Interviewer: The target is a DUF4825 domain-containing protein from Peptoniphilaceae, possibly just one domain of it.

Target: MKKFWVFLLLFLVACSPAKEENYQTIEKPEMNRAPLQGRWIVTNVQYLADDSKDPAAIVGSDAFFSSNVALFHDQRTDYPSYTVRKGSTDYFMKLRYNMTKEQVGITAEKLFVIDVYDGETLLFTVFREKEDIAYIDLYGNLMQLVKTKKGLDDRQVEDLLDGAVPEKKYYSSNPGK

Starting minibinder: MREPPPGHDLYVVYLFEDGDEDAAVLYALKGSDPEAVARELLAEYEFTGEIEVLKVDSPEAAREAIERFYERL

Predicted starting complex, target first:
């Protein structure tokens, strides 16, 4: 008795929904500037994915963004690449969490959406509401970020980050690539 | 680089700041002002220089325009 479980017919629902994209995007291949520049801290959790184990361990976490580093939780790159979109809050919240902006507690009608990459790998998506208020998606959890200090440059961000990492050992540098 | 989504046009944006020259790709909604859209999105990078916006008909045209731009630098 072989079976034919050949696919109950897989529907390709992916083709029909969300046909109308109502956001605009800029991709900057060589700009040495970072959106979100600075140090941010998690102050609240707007949405939890069902398989999240411990949301309380996330509140108080730091996030760091500069032209030379992007870091949050267990995700880090020393060669960050950023893309910026702007679009409807309800569109993005419905798409990602099946919720309205009111249900997640975001009042802005539109958000800037910053995708943070390491090469071609997406590490984070950050929704920016105000200069000092944003929301980061990691593993399907949506967490509120508040900027801790304004006007930080790359060096100032790295100084704050260095204060949070173990003492580095001295390695002989090799001019290789 | 990809074809613009339905309802969008594709642009190359040239950036000029303090002797630095660069290029970016913009996907903007039809009927919008692409220079204004570019300035708003680039403000998130704290860019304040001058821009020039070129509408292109395809990803290949965009790539070619960007290559010519960098070859002149």

Where do they meet?

Designer: The binder's second strand pairs with the target's strand at T25 and E27, while its first helix rests against target I26, V84, K86 and F112. Every structure and outcome here is computed, and nothing is measured.

Interviewer: Would you expect the binder change L41M to loosen its hold?

Designer: Yes, the predicted hold loosens greatly. L41, in the first helix, nestles against target T25, I26, R85, K86 and F112. With methionine, no reliable complex emerges. Perhaps the longer, more flexible chain fits that spot poorly.

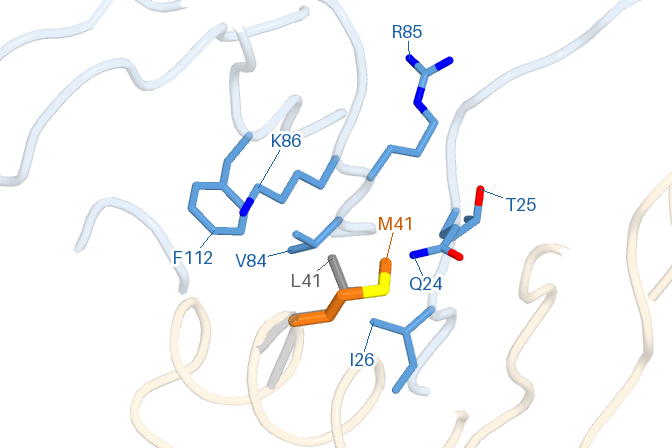
L41M overlaid on the earlier pose near target I26, K86 and F112, with the old side chain gray, the new orange and target residues blue. Each close-up shows one of several predicted models, with close polar atoms joined by dashes; a bond that most other predictions lack is treated as absent in the text.

Interviewer: Could V37F boost predicted binding?

Designer: No, it is predicted to reduce binding sharply. V37, on the same helix, touches target Q24. The variant's placement is uncertain, though an aromatic ring may simply be too bulky here.

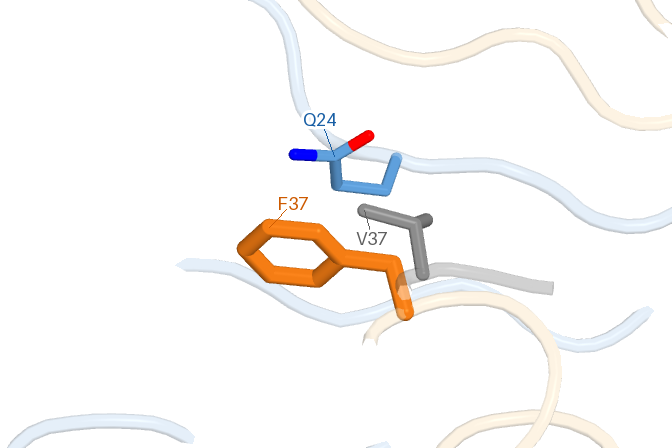
V37F beside target Q24.

Interviewer: How does A28L compare with the baseline, our best design so far?

Designer: It probably underperforms. On the second strand, alanine only grazes target Q24. Leucine packs against it, but binder L29 loses its backbone hydrogen bond to Q24, and binder F47 leaves target M31. The added bulk may displace the strand.

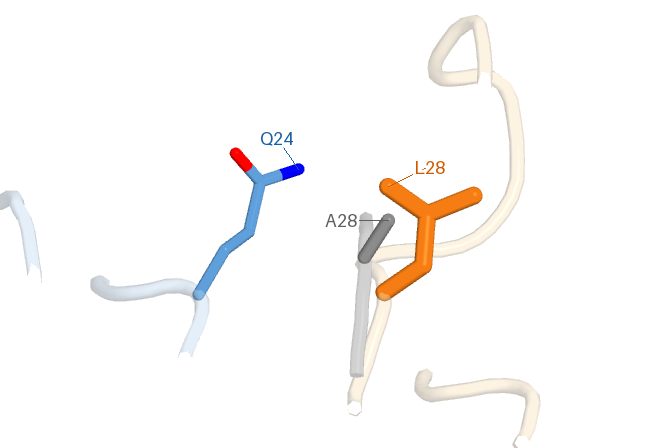
A28L beside target Q24.

Interviewer: True or false: L29V+L42R+E44V strengthens predicted binding.

Designer: False; predicted binding gets much weaker. Originally, L29 contacts target Q24, L42 touches target I26, and E44 lies against target V84 and F112 while forming a salt bridge with R128. The variant has no dependable pose, and no single change can be blamed.

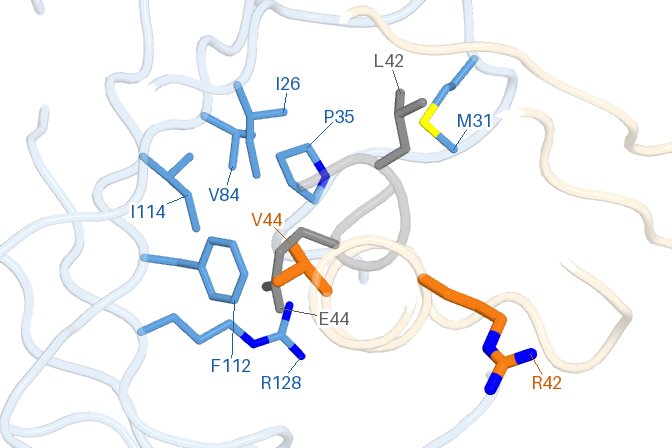
E44V and L42R near target I26, F112 and R128.

Interviewer: Would Y45M hurt how the binder sticks?

Designer: Yes, it's predicted to hurt badly. Y45, ending the first helix, touches target M31, R33, P35, Y82 and V84, and hydrogen-bonds to Y82's backbone. Methionine yields no convincing complex, plausibly because it cannot replace the broad ring.

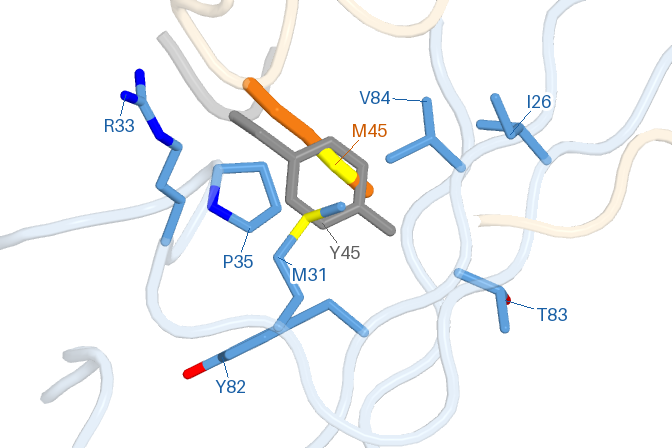
Y45M among target M31, R33, P35 and Y82.

Interviewer: Does L42I make the binder stickier?

Designer: No, less sticky in the prediction. Isoleucine keeps leucine's contact with target I26 and adds M31, so the contacts don't explain the loss. Branching close to the backbone may suit the helix less well.

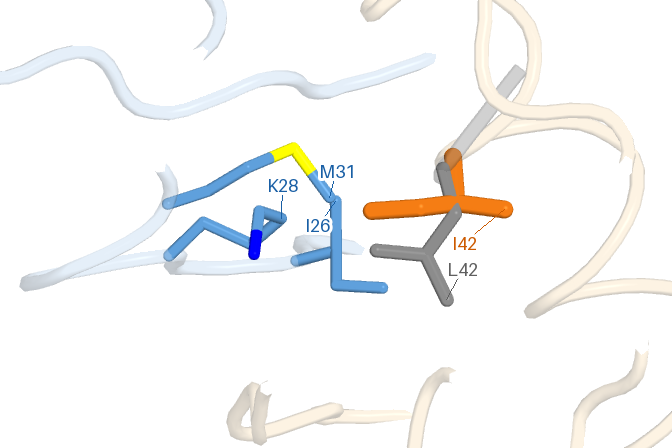
L42I near target I26 and M31.

Interviewer: Would you expect P34A to loosen the hold?

Designer: Yes, the modelled hold loosens. Neither residue steadily touches the target, yet binder P5 and H8 lose packing against target E21, and binder F47 against target M31. Proline may help set the start of the first helix.

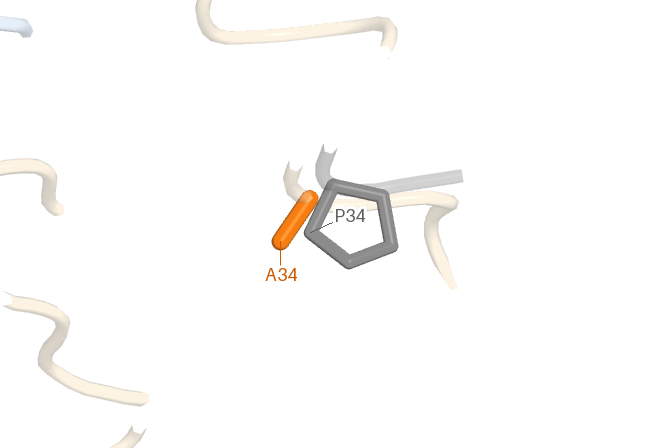
P34A, with no target residue close enough to draw.

Interviewer: Could D22K boost modelled binding?

Designer: Yes, it is predicted to. On the second strand, D22 forms a salt bridge with target K28 and a hydrogen bond to M31's backbone, but sits near the negative E30. Lysine keeps only the packing against E30, and binder Y45 slips off target R33. Relieving repulsion seems to outweigh those losses, so D22K enters the baseline.

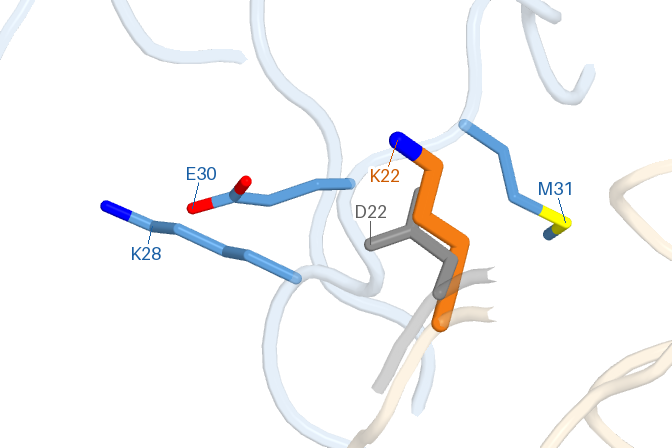
D22K near target K28, E30 and M31.

Interviewer: How does P5A+E40T+F47H measure up to that baseline?

Designer: It probably falls far short. Binder P5 touches target E21, E40 pairs with target K86 and leans on F112, and F47 covers target M31. With all three replaced, no trustworthy pose remains, and their effects can't be separated.

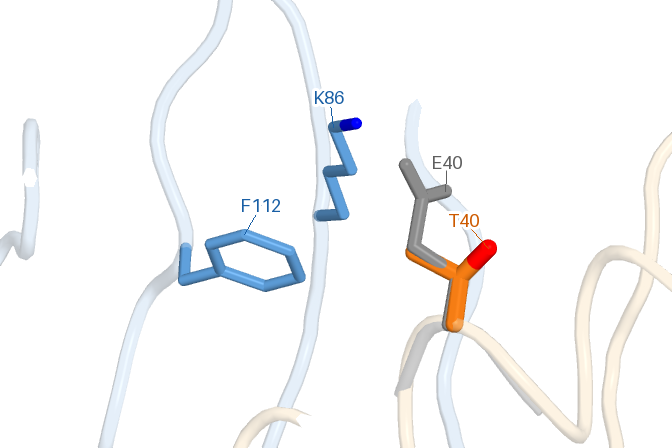
E40T overlaid on the earlier pose near target K86 and F112.

Interviewer: True or false: E44F strengthens computed binding.

Designer: True, predicted binding improves greatly. Phenylalanine gives up the salt bridge to target R128 and the contact with V84, packing instead against P35, F112, R128 and K130. That surface apparently suits a nonpolar ring. Elsewhere, binder D20 gains a hydrogen bond to target N32, while binder Y45 lets go of target Y82. E44F is kept.

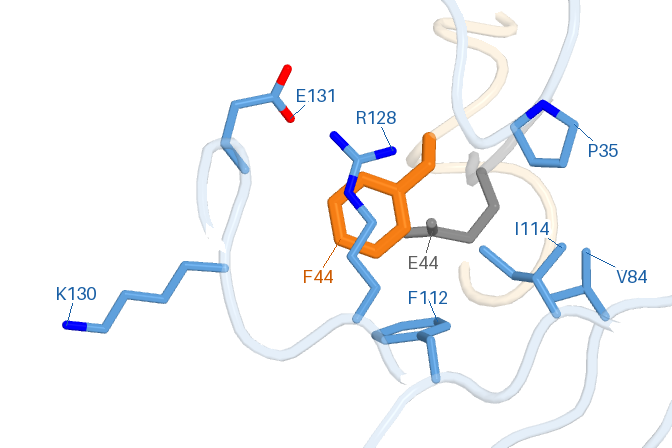
E44F among target P35, F112, R128 and K130.

Interviewer: Would Y27F+F44P+A61E hurt binding?

Designer: No, it's predicted to help, actually. F27 keeps its backbone bond to target T25 and its packing against E27, but no longer packs against T25. P44 still touches target P35 and F112, trading packing against R128 and K130 for a backbone hydrogen bond to R128. Position 61, in the second helix, has no steady contact either way. All three carry forward, with the credit unresolved.

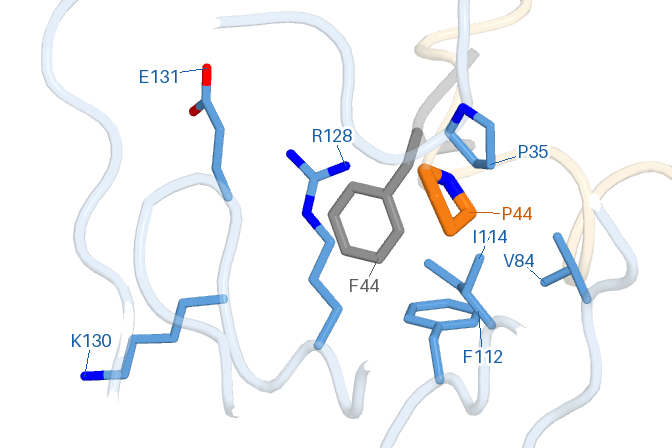
F44P near target P35, F112 and R128.

Interviewer: Does K22G make the binder stickier?

Designer: Yes, it's modelled as stickier. Glycine scarcely reaches target E30, but binder A23 gains a backbone hydrogen bond with it, binder Y70 packs against it, and binder L15 meets target M31. Glycine may let the strands pair further while still avoiding aspartate's repulsion. It joins the baseline.

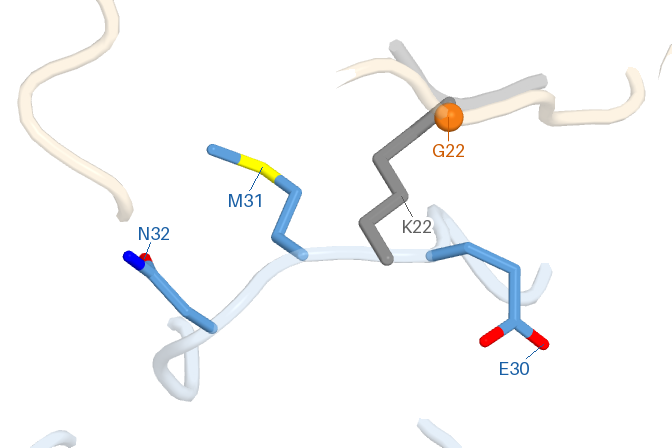
K22G near target E30, M31 and N32.

Interviewer: Would you expect P44D to loosen the hold?

Designer: Yes, the predicted hold is far looser. Aspartate still touches target P35 and makes a salt bridge with R128, but loses F112 and the backbone bond to R128. As with glutamate, charge pairing seems a poor substitute for nonpolar packing here.

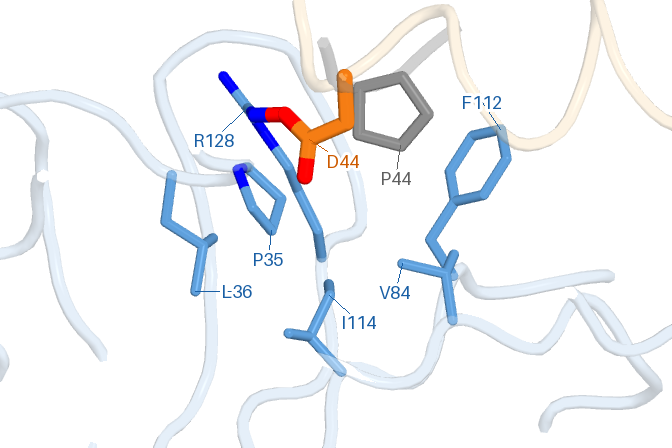
P44D near target P35, F112 and R128.

Interviewer: Could F27Y boost predicted binding?

Designer: No, binding is expected to stay level. Both rings lie against target E27, and the backbone bond to T25 persists. The hydroxyl appears dispensable, suggesting that the earlier triple change owes its gain to F44P, A61E or both. The baseline keeps F27.

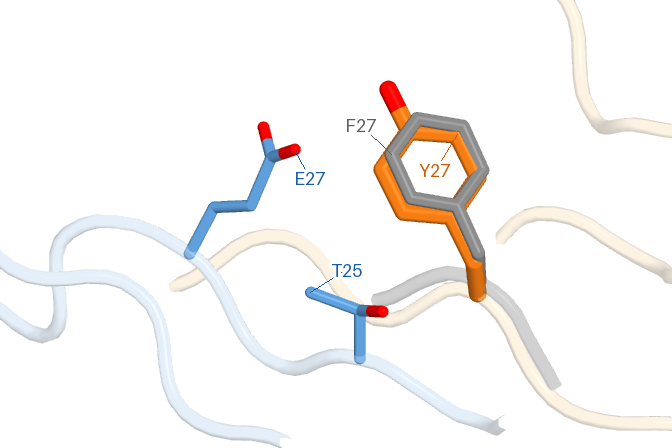
F27Y beside target T25 and E27.

Interviewer: How does L41I compare with the baseline?

Designer: It probably does much worse. Isoleucine keeps target Q24, T25 and I26, exchanging R85 for V84. Some contacts appear elsewhere, but binder L15, E17 and A23 lose their links to target M31, R33 and E30, respectively. Together with the methionine trial, this suggests leucine's exact shape matters.

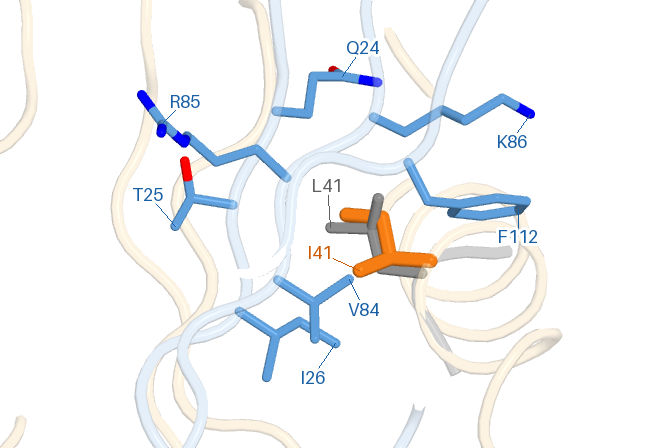
L41I among target Q24, I26, V84 and R85.

Interviewer: True or false: F47Y strengthens modelled binding.

Designer: False; computed binding gets much weaker. Both rings touch target M31 from the loop after the first helix. Binder G19 and D20 gain polar contacts, but binder L26 leaves target I26 and binder Y45 stops packing against target R33. The hydroxyl may be awkward in this nonpolar spot, though the contacts don't settle it.

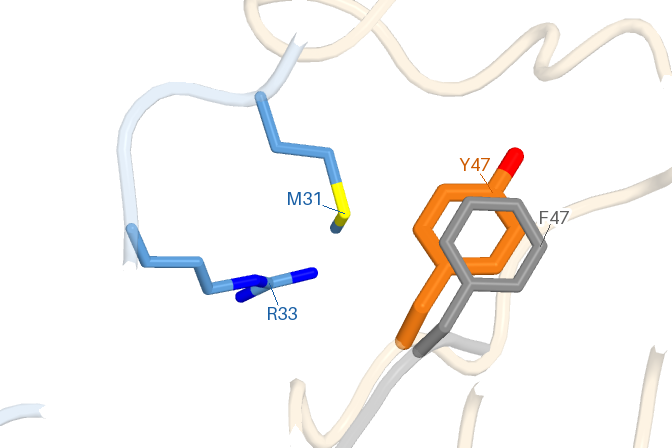
F47Y near target M31 and R33.

Interviewer: Which design comes out best overall?

Designer: The one with D22G+Y27F+E44P+A61E relative to the start. It is predicted to bind far better than the starting design, with a confidently modelled interface.

Final sequence: MREPPPGHDLYVVYLFEDGDEGAAVLFALKGSDPEAVARELLAPYEFTGEIEVLKVDSPEEAREAIERFYERL

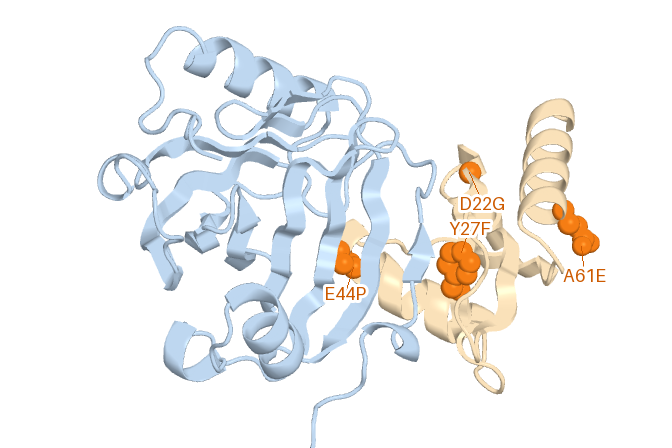
The final complex, with the target pale blue, the binder pale orange and the side chains that differ from the start as orange spheres.

Interviewer: So what does this target want from a binder?

Designer: The predictions favor a strand whose backbone, at binder positions 23, 25 and 27, pairs with target E30, E27 and T25. Glycine does best of the residues tried at 22, and phenylalanine or tyrosine serves at 27.

Beside that strand, they favor closely fitted packing: binder L41 and L42 against target I26, Y45 across target M31, R33 and P35, F47 on target M31, and proline or phenylalanine at 44 against target P35 and F112. Binder P34 seems to help indirectly. Salt bridges from binder E17 to target R33 and binder E40 to target K86 are present, though neither is tested alone.

They disfavor aspartate at 22, acids at 44, extra bulk at 28 or 37, and even mild-looking swaps at 41, 42, 45 and 47.